# Antibody Fv design against ribosomal protein bS20

The target is small ribosomal subunit protein bS20 from Chloroflexota: MPSIRSARVSNRRMLRNRSIRRSIRTYRTNAQRAFETGSLDESRTAASLVTRVLDKAARKGVIHPNKAARLKSRIAKKLNSIVS

The starting Fv, numbered sequentially along its heavy (H:) and light (L:) chains: VH: EVKLVESGEGLVKPGGSLKLSCAASGFTFSNYAMSWVRQTPEKRLDWVAYIGYDGGYTYYADTVKGRFTISRDNARNTLYLQMSSLKSEDTAMYYCTRGDFRIDSRVFSVWGTGTTVTVSS VL: DIVMTQSQKFMSTSVGDRVSVTCKASQNINSYLAWYQQKSGQSPKVVIYSASNRYSGVPDRFTGSGSGTDFTLTISNVQSEDLAEYFCHQHSGFTITFGGGTKLEIK

Modelled complex:
């Protein structure tokens, strides 16, 4: 009984973590597309969505907080260089 | 001063090939998406091709897809258009254009002076 | 492809008048529309973006309006330097299409 409950919790965590990783890839791809083909407004929106998913992933332990900070910094630097 | 200068004009026969270049100056070329837009002898404007700031995304008008290739060399501040299998309807003035990211990368805020391509037998 | 139609190829007007150039999209393009002005012997220049916003340096007698499928460029108090051809242009998808142009003649 305890081992069955532990397996269910572990499986739900694995599936959640996989979903979060796929979301990171999707939002990063969408942000890159917006930087390449869109507008400043679309790019700010896409970057905000990536930032949210990176923060969530760091809180859930899916990625290291240092990786999340590095990726957010890269996105911010790209927006700043284009706007400048 | 922001400046775009096209080159590579030519008279070619149908089925021929030609490569256009566009030299960019006065701005950080690698931050901007670029396009080729042509104007026919009837004065119609046709968008030809688009390339993102780092070359990661390219798009083509259906009328040139498979025949034309847009490319860029960010180290040399140069945009290219390789044209092949040219048809008489490709006859036009070809403009190099820069998108305006603050608005939309597909809104062409800077235009070159153009270079002429003539396709005739 | 999204077809952009400018039904009037030529329009004639006088200095001081108000003129409207129309553009119709074959499907909804929201406000992803720009207007370009081309004077004889020159490259086109953007005058209106996002359907209704004037580009930097464009006189306020140029106004854009509309959304969805029907768009208008209005020039009030027309000046002789407004003699040009005007093109609408949509960028709502990955492809970009222009209207056929409207040549404005000043009497």
């Amino acid at each position: 009984m305890p081992s069955i409950r532990s397996a269910r919790v572990s499986n739900r965590r694995m599936l959640r973590n996989r979903s979060i990783r796929r979301s990171i890839r999707t939002y990063r791809t969408n942000a890159q597309r917006a930087f390449e083909t869109g507008s400043l407004d679309e790019s700010r929106t896409a970057a905000s969505l990536v930032t949210r998913v990176l923060d969530k992933a760091a809180r859930k332990g899916v990625i290291h907080p240092n990786k999340a900070a590095r990726l957010k910094s890269r996105i911010a630097k790209k927006l700043n260089s284009i706007v400048s | 001063e922001v400046k775009l200068v096209e080159s590579g004009e030519g008279l070619v026969k149908p089925g021929g090939s030609l490569k256009l270049s566009c030299a960019a100056s006065g701005f950080t070329f690698s931050n901007y998406a670029m396009s080729w837009v042509r104007q026919t002898p009837e004065k119609r404007l046709d968008w030809v091709a688009y390339i993102g700031y780092d070359g990661g995304y390219t798009y083509y008008a259906d009328t040139v897809k498979g025949r034309f290739t847009i490319s860029r060399d960010n180290a040399r501040n140069t945009l290219y258009l390789q044209m092949s299998s040219l048809k008489s309807e490709d006859t036009a003035m070809y403009y190099c254009t820069r998108g305006d990211f603050r608005i939309d990368s597909r809104v062409f805020s800077v235009w070159g002076t153009g270079t002429t391509v003539t396709v005739s037998s | 492809d999204i077809v952009m139609t400018q039904s009037q190829k030529f329009m004639s007007t006088s200095v001081g008048d108000r003129v409207s150039v129309t553009c119709k999209a074959s499907q909804n393009i929201n406000s992803y529309l720009a207007w370009y002005q081309q004077k004889s012997g020159q490259s086109p220049k953007v005058v209106i973006y996002s359907a209704s916003n004037r580009y930097s340096g464009v006189p306020d007698r140029f106004t854009g309006s509309g959304s969805g499928t029907d768009f208008t460029l209005t020039i009030s108090n027309v000046q002789s330097e407004d003699l040009a051809e005007y093109f609408c242009h949509q960028h709502s998808g990955f492809t970009i299409t222009f209207g056929g142009g409207t040549k404005l003649e000043i009497k």

Every structure and outcome here comes from computer prediction, and none has been measured in an experiment.

## 1. What does the swap H:S105R do?

Predicted affinity falls relative to the starting design, which is the first reference and keeps that role. The swap replaces a small hydroxyl side chain in CDR-H3 with a long, positively charged one. Neither design is placed on the target with confidence, so there are no dependable contacts to explain the difference.

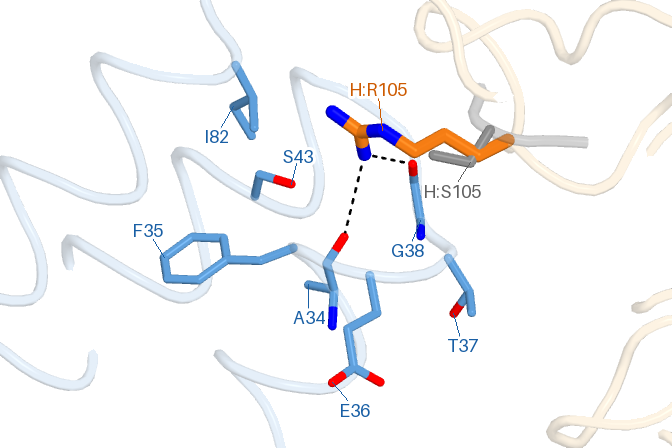
H:S105R near target F35, E36, T37 and G38, with the old side chain in gray, the new one in orange and target residues in blue. Here and below, any dashes link polar atoms that lie close in one sampled model; the text counts only contacts that most of the models share.

## 2. How do H:Y53D and H:D104S fare together?

The pair is predicted to be deleterious and is dropped. CDR-H2 trades an aromatic ring for a negative charge, while CDR-H3 gives up a negative charge. The binding mode remains uncertain, and this candidate cannot separate the two effects.

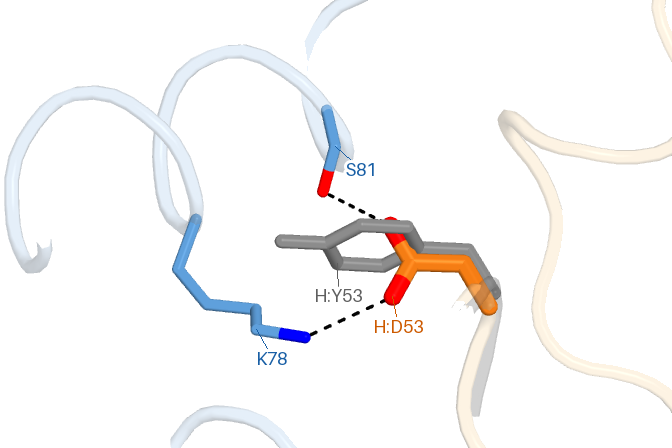
H:Y53D with target K78 and S81, the old binder overlaid on the new pose.

## 3. What follows from H:R106I?

Predicted affinity decreases, so H:R106 stays. Isoleucine offers a branched hydrocarbon surface but lacks the charge and hydrogen-bond donors of this CDR-H3 arginine. Without a reliable pose, it is unclear which difference matters.

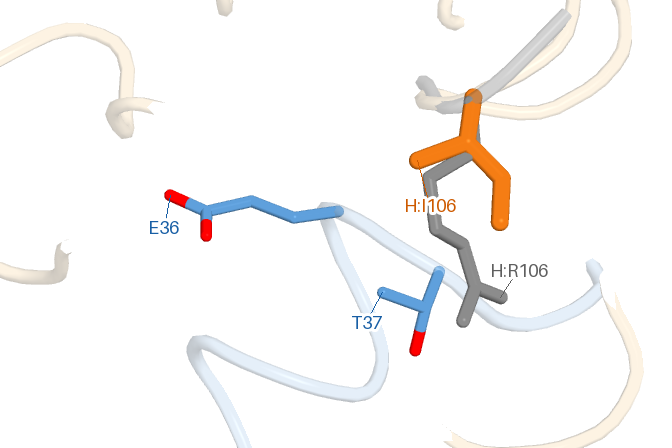
H:R106I with target E36 and T37, the old binder superimposed on the new pose.

## 4. What is the effect of H:Y57S?

This swap is predicted to destabilize the complex, and the reference is unchanged. Serine keeps a hydroxyl at this CDR-H2 position but loses the ring. Lost packing surface is a possible cause, though neither model is firm enough to show it.

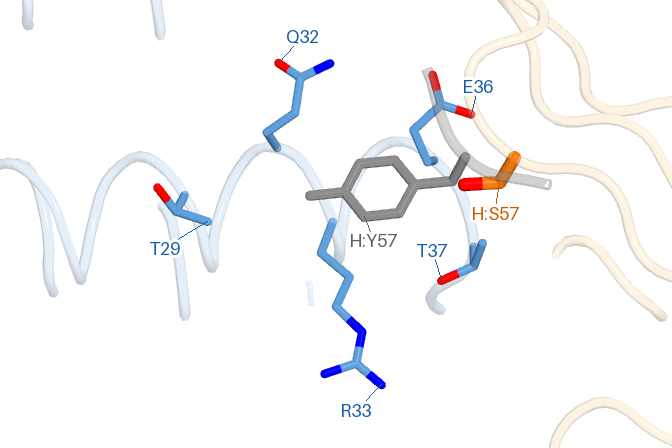
H:Y57S beside target T29, Q32, R33, E36 and T37.

## 5. How does the complex respond to H:F101L?

Its predicted affinity falls, and the candidate is set aside. Leucine keeps this CDR-H3 position hydrophobic but is smaller than phenylalanine and has no flat face. Shape may therefore matter here, although the placement of both designs is unresolved.

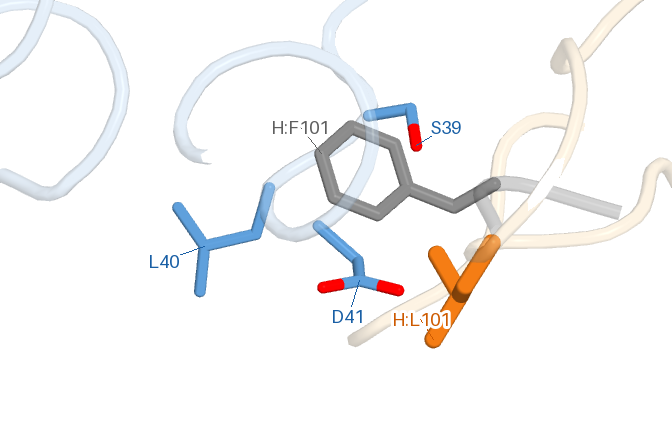
H:F101L with target S39, L40 and D41, the old binder overlaid on the new pose.

## 6. What happens with H:Y53L and H:Y57F?

Together they are predicted to be deleterious, so both tyrosines remain. The swaps strip hydroxyl groups from CDR-H2, and position 53 also loses its ring. No trustworthy pose emerges from this more hydrophobic loop, and neither swap can be blamed individually.

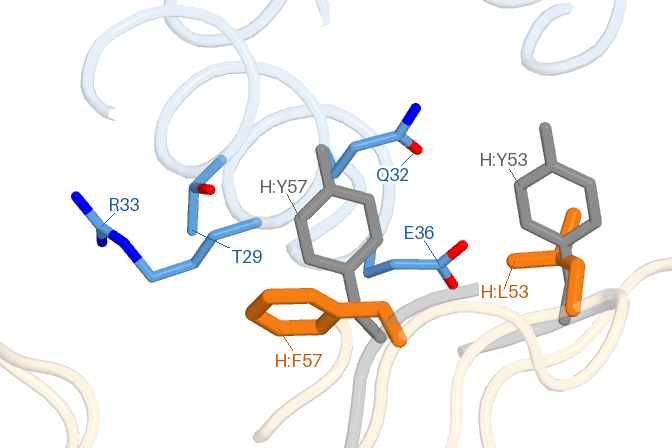
H:Y57F and H:Y53L with target T29, Q32, R33 and E36, the old binder superimposed on the new pose.

## 7. What comes of pairing H:G52E with L:F94N?

Predicted affinity decreases, and neither swap is kept. A flexible glycine in CDR-H2 acquires an acidic side chain, and an aromatic residue in CDR-L3 becomes a small amide. Either could alter its loop, but the models are too uncertain to locate the cost.

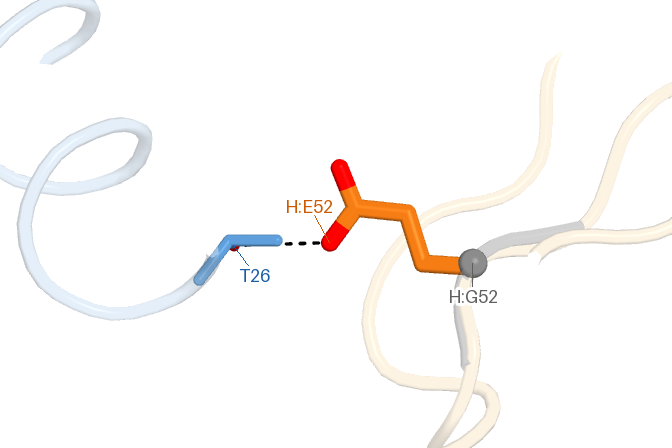
H:G52E with target T26, the old binder overlaid on the new pose.

## 8. What difference does H:D54F make?

The candidate is predicted to destabilize the complex, leaving the starting design as the reference. A short acidic side chain in CDR-H2 gives way to a bulky hydrophobic ring. Again, no well-defined interface is available to account for the result.

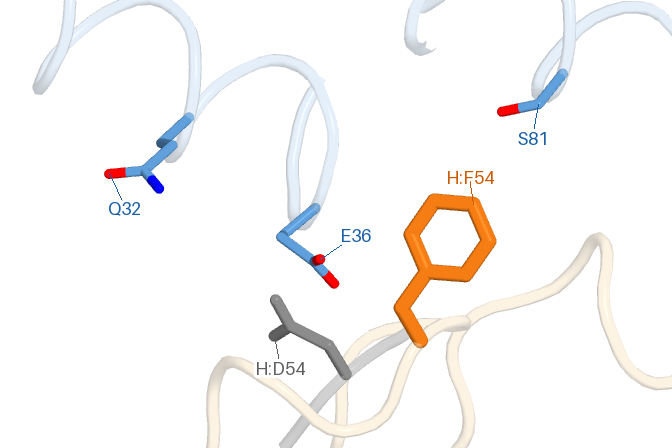
H:D54F near target Q32, E36 and S81.

## 9. What does H:S105N do?

Predicted affinity rises sharply, and this candidate becomes the reference. Where the serine version has no settled placement, the Fv now takes a defined position on the target. H:N105 hydrogen-bonds to the backbone of target E36 and rests against target T37, and its own backbone bonds to that of target G38.

Target E36 and T37 end a helix, and G38 begins the following loop. Helix ends expose carbonyl groups that lack partners within the helix. Asparagine plausibly has the right reach to supply one, whereas serine may be too short and the arginine of candidate 1 too long.

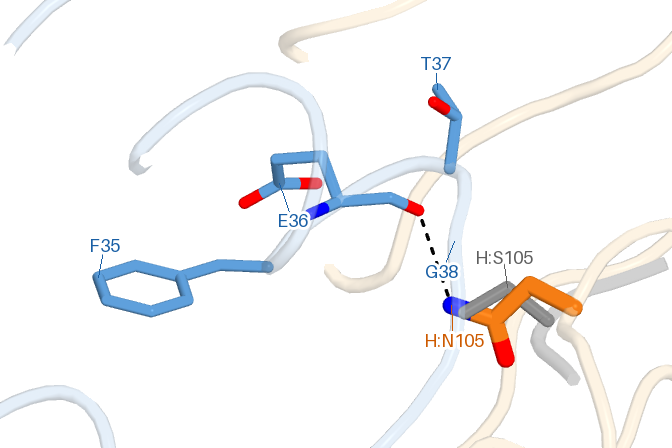
H:S105N beside target F35, E36, T37 and G38.

## 10. How does H:D104N fare?

It is predicted to be neutral and is not adopted. In the reference, H:D104 of CDR-H3 lies against target G38 and S39, with its negative charge close to that of target E42. Asparagine removes this pairing of like charges and keeps the G38 contact, but no longer packs against S39. The two effects may cancel, or both may simply be small.

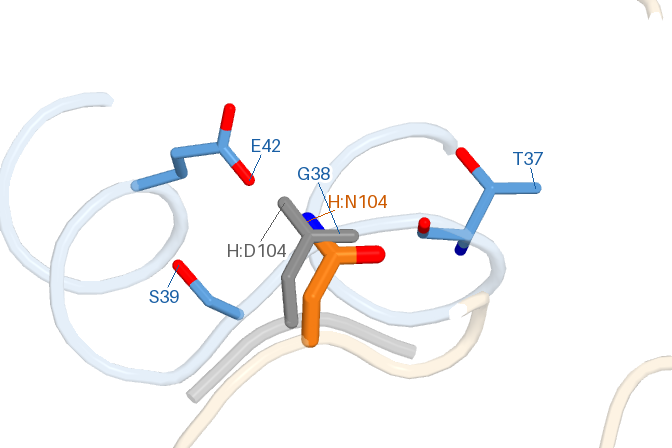
H:D104N with target T37, G38, S39 and E42.

## 11. What is the effect of H:I103V?

Predicted affinity is essentially unchanged, so the reference keeps isoleucine. This CDR-H3 residue only grazes target S39, and valine does the same. Trimming one carbon probably matters little because the side chain contributes so little to the interface.

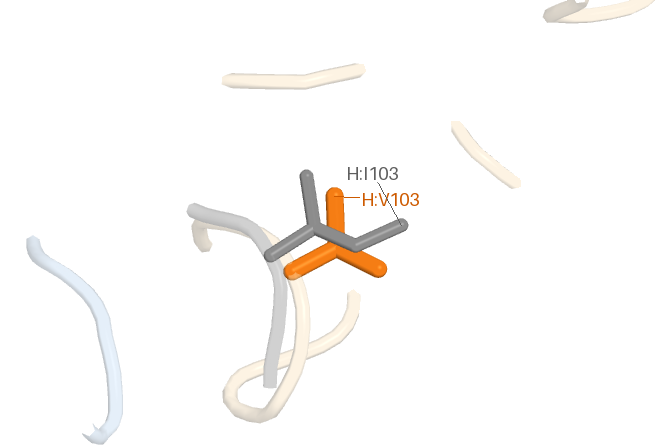
H:I103V, with no target residue close enough to be drawn.

## 12. What follows from H:Y50I?

The swap is predicted to destabilize the complex and is discarded. H:Y50 in CDR-H2 hydrogen-bonds to the backbone of target E36 and leans on target T37. Isoleucine has no hydroxyl to make that bond and retains only a glancing contact with T37.

The change spreads beyond this position. H:Y53 loses its bond to the backbone of target F35, and H:F101 loses contact with target L79 and V83. H:Y57 and H:Y59 now meet target R33, and H:N105 gains a bond to the backbone of target G38, but these additions evidently do not compensate. The tyrosine seems to help seat the whole Fv on the helix end.

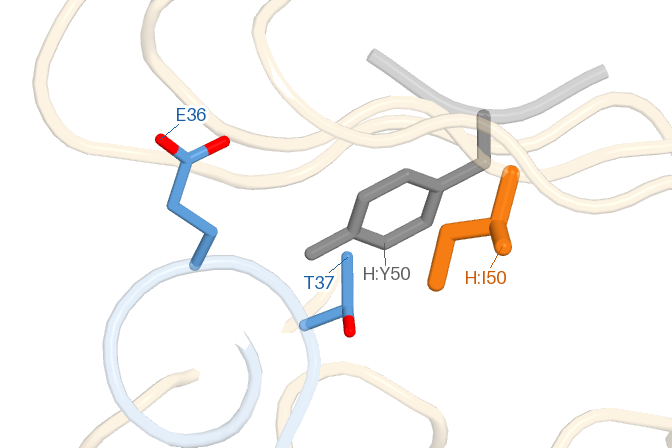
H:Y50I beside target E36 and T37.

## 13. How does the complex respond to H:F101Y?

Predicted affinity falls steeply, and H:F101 is retained. In the reference, its ring nestles among hydrophobic target residues F35, L40, L79, I82 and V83, and also contacts G38, S39 and S43. Its backbone hydrogen-bonds to that of target L40.

With tyrosine, the Fv can no longer be placed reliably. The only addition is a hydroxyl, so a reasonable inference is that this pocket has neither the room nor a polar partner for it.

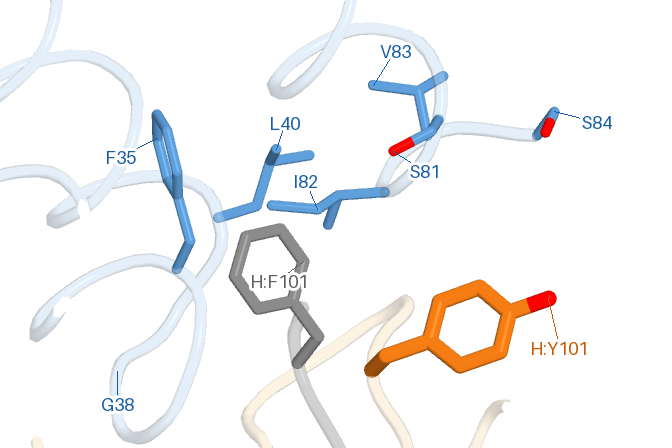
H:F101Y among target F35, G38, L40, S81, I82, V83 and S84.

## 14. What happens with H:N31D and H:Y53G?

The combination is predicted to be strongly deleterious and is not carried forward. In the reference, H:N31 of CDR-H1 just brushes target S84, while H:Y53 bonds to the backbone of target F35 and packs against target E36 and I82. The candidate has no dependable pose.

Glycine removes a well-engaged ring, and aspartate brings a negative charge near the end of the target chain. Either could be costly, and their shares cannot be separated.

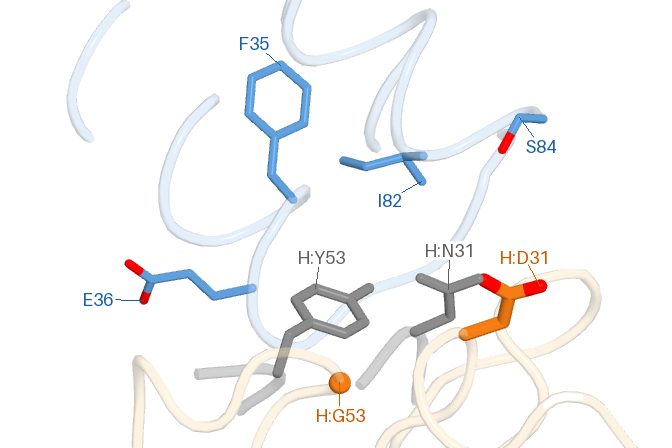
H:Y53G and H:N31D with target F35, E36, I82 and S84.

## 15. What comes of pairing H:Y57G with H:N105H?

Predicted affinity decreases greatly, so the reference stands. There, H:Y57 covers target Q32 and E36, and H:N105 engages the helix end from target E36 to G38. After the swaps, the defined binding mode is lost.

Glycine cannot replace the tyrosine's surface, and histidine is bulkier than asparagine and presents its donors differently. Both readings fit the earlier swaps at these positions, but this candidate isolates neither.

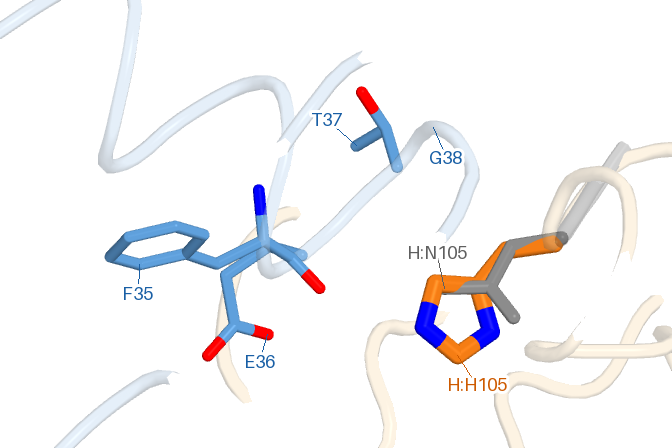
H:N105H with target F35, E36, T37 and G38, the variant overlaid on the earlier design's pose.

## 16. What difference does H:F101S make?

It is predicted to be deleterious, and phenylalanine stays. Serine makes only faint contact with target L40 and I82, giving up the ring's broad packing and the backbone bond to L40. H:Y53 loses its bond to the backbone of target F35 and instead bonds to and packs against target K78, while H:Y57 picks up target R33.

The penalty is milder than with tyrosine, perhaps because an underfilled pocket still lets the Fv dock whereas an overfilled one does not. Together with the leucine result, this suggests a site closely matched to phenylalanine.

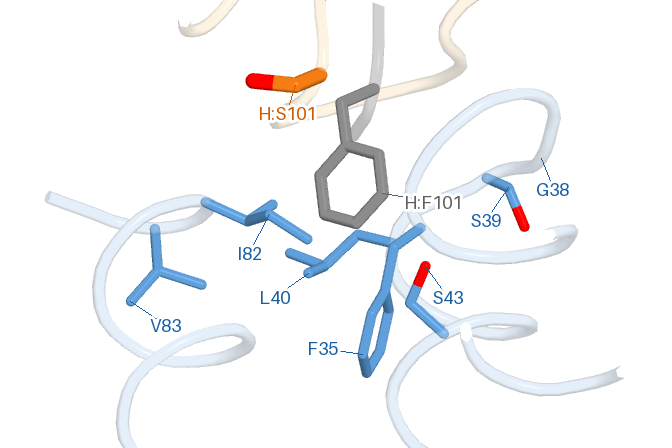
H:F101S among target F35, G38, S39, L40, S43, I82 and V83.

## 17. How do H:Y32K and H:D104N fare together?

Predicted affinity increases greatly, and both swaps enter the reference. H:Y32 in CDR-H1 has no consistent target contact, whereas H:K32 hydrogen-bonds to the backbones of target I82 and S84. Its flexible, positively charged side chain should suit the exposed oxygens where the target's last helix and the chain itself end. H:N104 sheds the like-charge pairing with target E42 and only skims that residue and target T37, G38 and S39.

Nearby, H:N31 gains a bond to the backbone of target S81 and packs against target I82. H:Y53 now bonds to target Q32 in place of the backbone of target F35. H:Y57 loses contact with Q32, and H:R102 loses its bond to the backbone of target V83.

Because H:D104N alone is predicted to be neutral on the same background, the lysine is the likely source of the gain, although the swaps may cooperate.

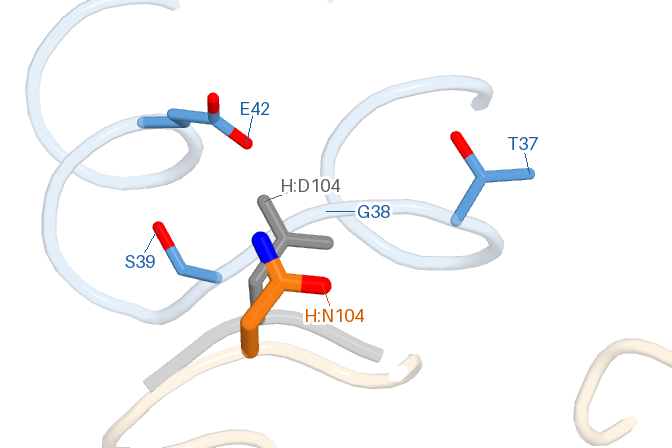
H:D104N beside target T37, G38, S39 and E42.

## What the target wants from a binder

The best design overall is candidate 17, which carries H:Y32K, H:D104N and H:S105N. Its predicted affinity is far above that of the starting design, and its interface is modelled with moderate confidence.

Its sequences are: VH: EVKLVESGEGLVKPGGSLKLSCAASGFTFSNKAMSWVRQTPEKRLDWVAYIGYDGGYTYYADTVKGRFTISRDNARNTLYLQMSSLKSEDTAMYYCTRGDFRINNRVFSVWGTGTTVTVSS VL: DIVMTQSQKFMSTSVGDRVSVTCKASQNINSYLAWYQQKSGQSPKVVIYSASNRYSGVPDRFTGSGSGTDFTLTISNVQSEDLAEYFCHQHSGFTITFGGGTKLEIK

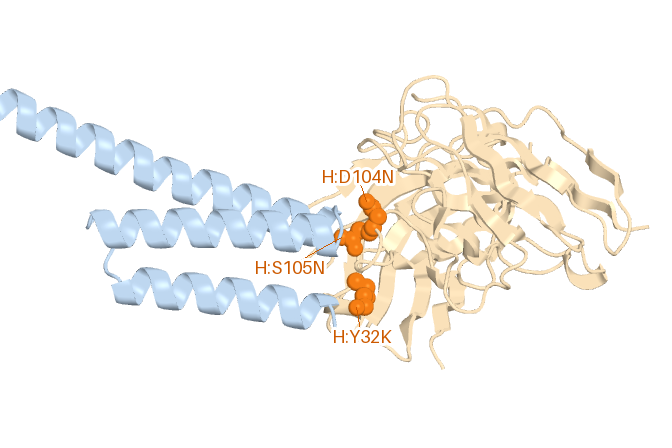
The whole final complex, with the target in pale blue, the binder in pale orange and the side chains that differ from the start as orange spheres.

The predictions favor a hydrophobic anchor flanked by hydrogen bonds to exposed target backbone, all supplied here by the heavy chain. The anchor is H:F101, which fills the pocket lined by target F35, L40, L79, I82 and V83. Leucine, serine and especially tyrosine lower predicted affinity there.

At the helix end from target F35 to G38, the models favor donors of the right reach: asparagine at H:105 and tyrosine at H:50, supported by H:R106 bonding to the backbone of target T37. At the target's C-terminus, they favor lysine at H:32, with H:N31 alongside. Tyrosines at H:53 and H:57 add aromatic cover over target E36 and its neighbors, and every candidate that replaces either has lower predicted affinity.

H:103 and H:104 tolerate the conservative swaps tried. H:D54 remains near the like charge of target E36, but phenylalanine there is predicted to be deleterious on the starting design. Above all, the predictions argue against resizing the anchor, stripping the CDR-H2 rings or placing a bulky side chain at H:105.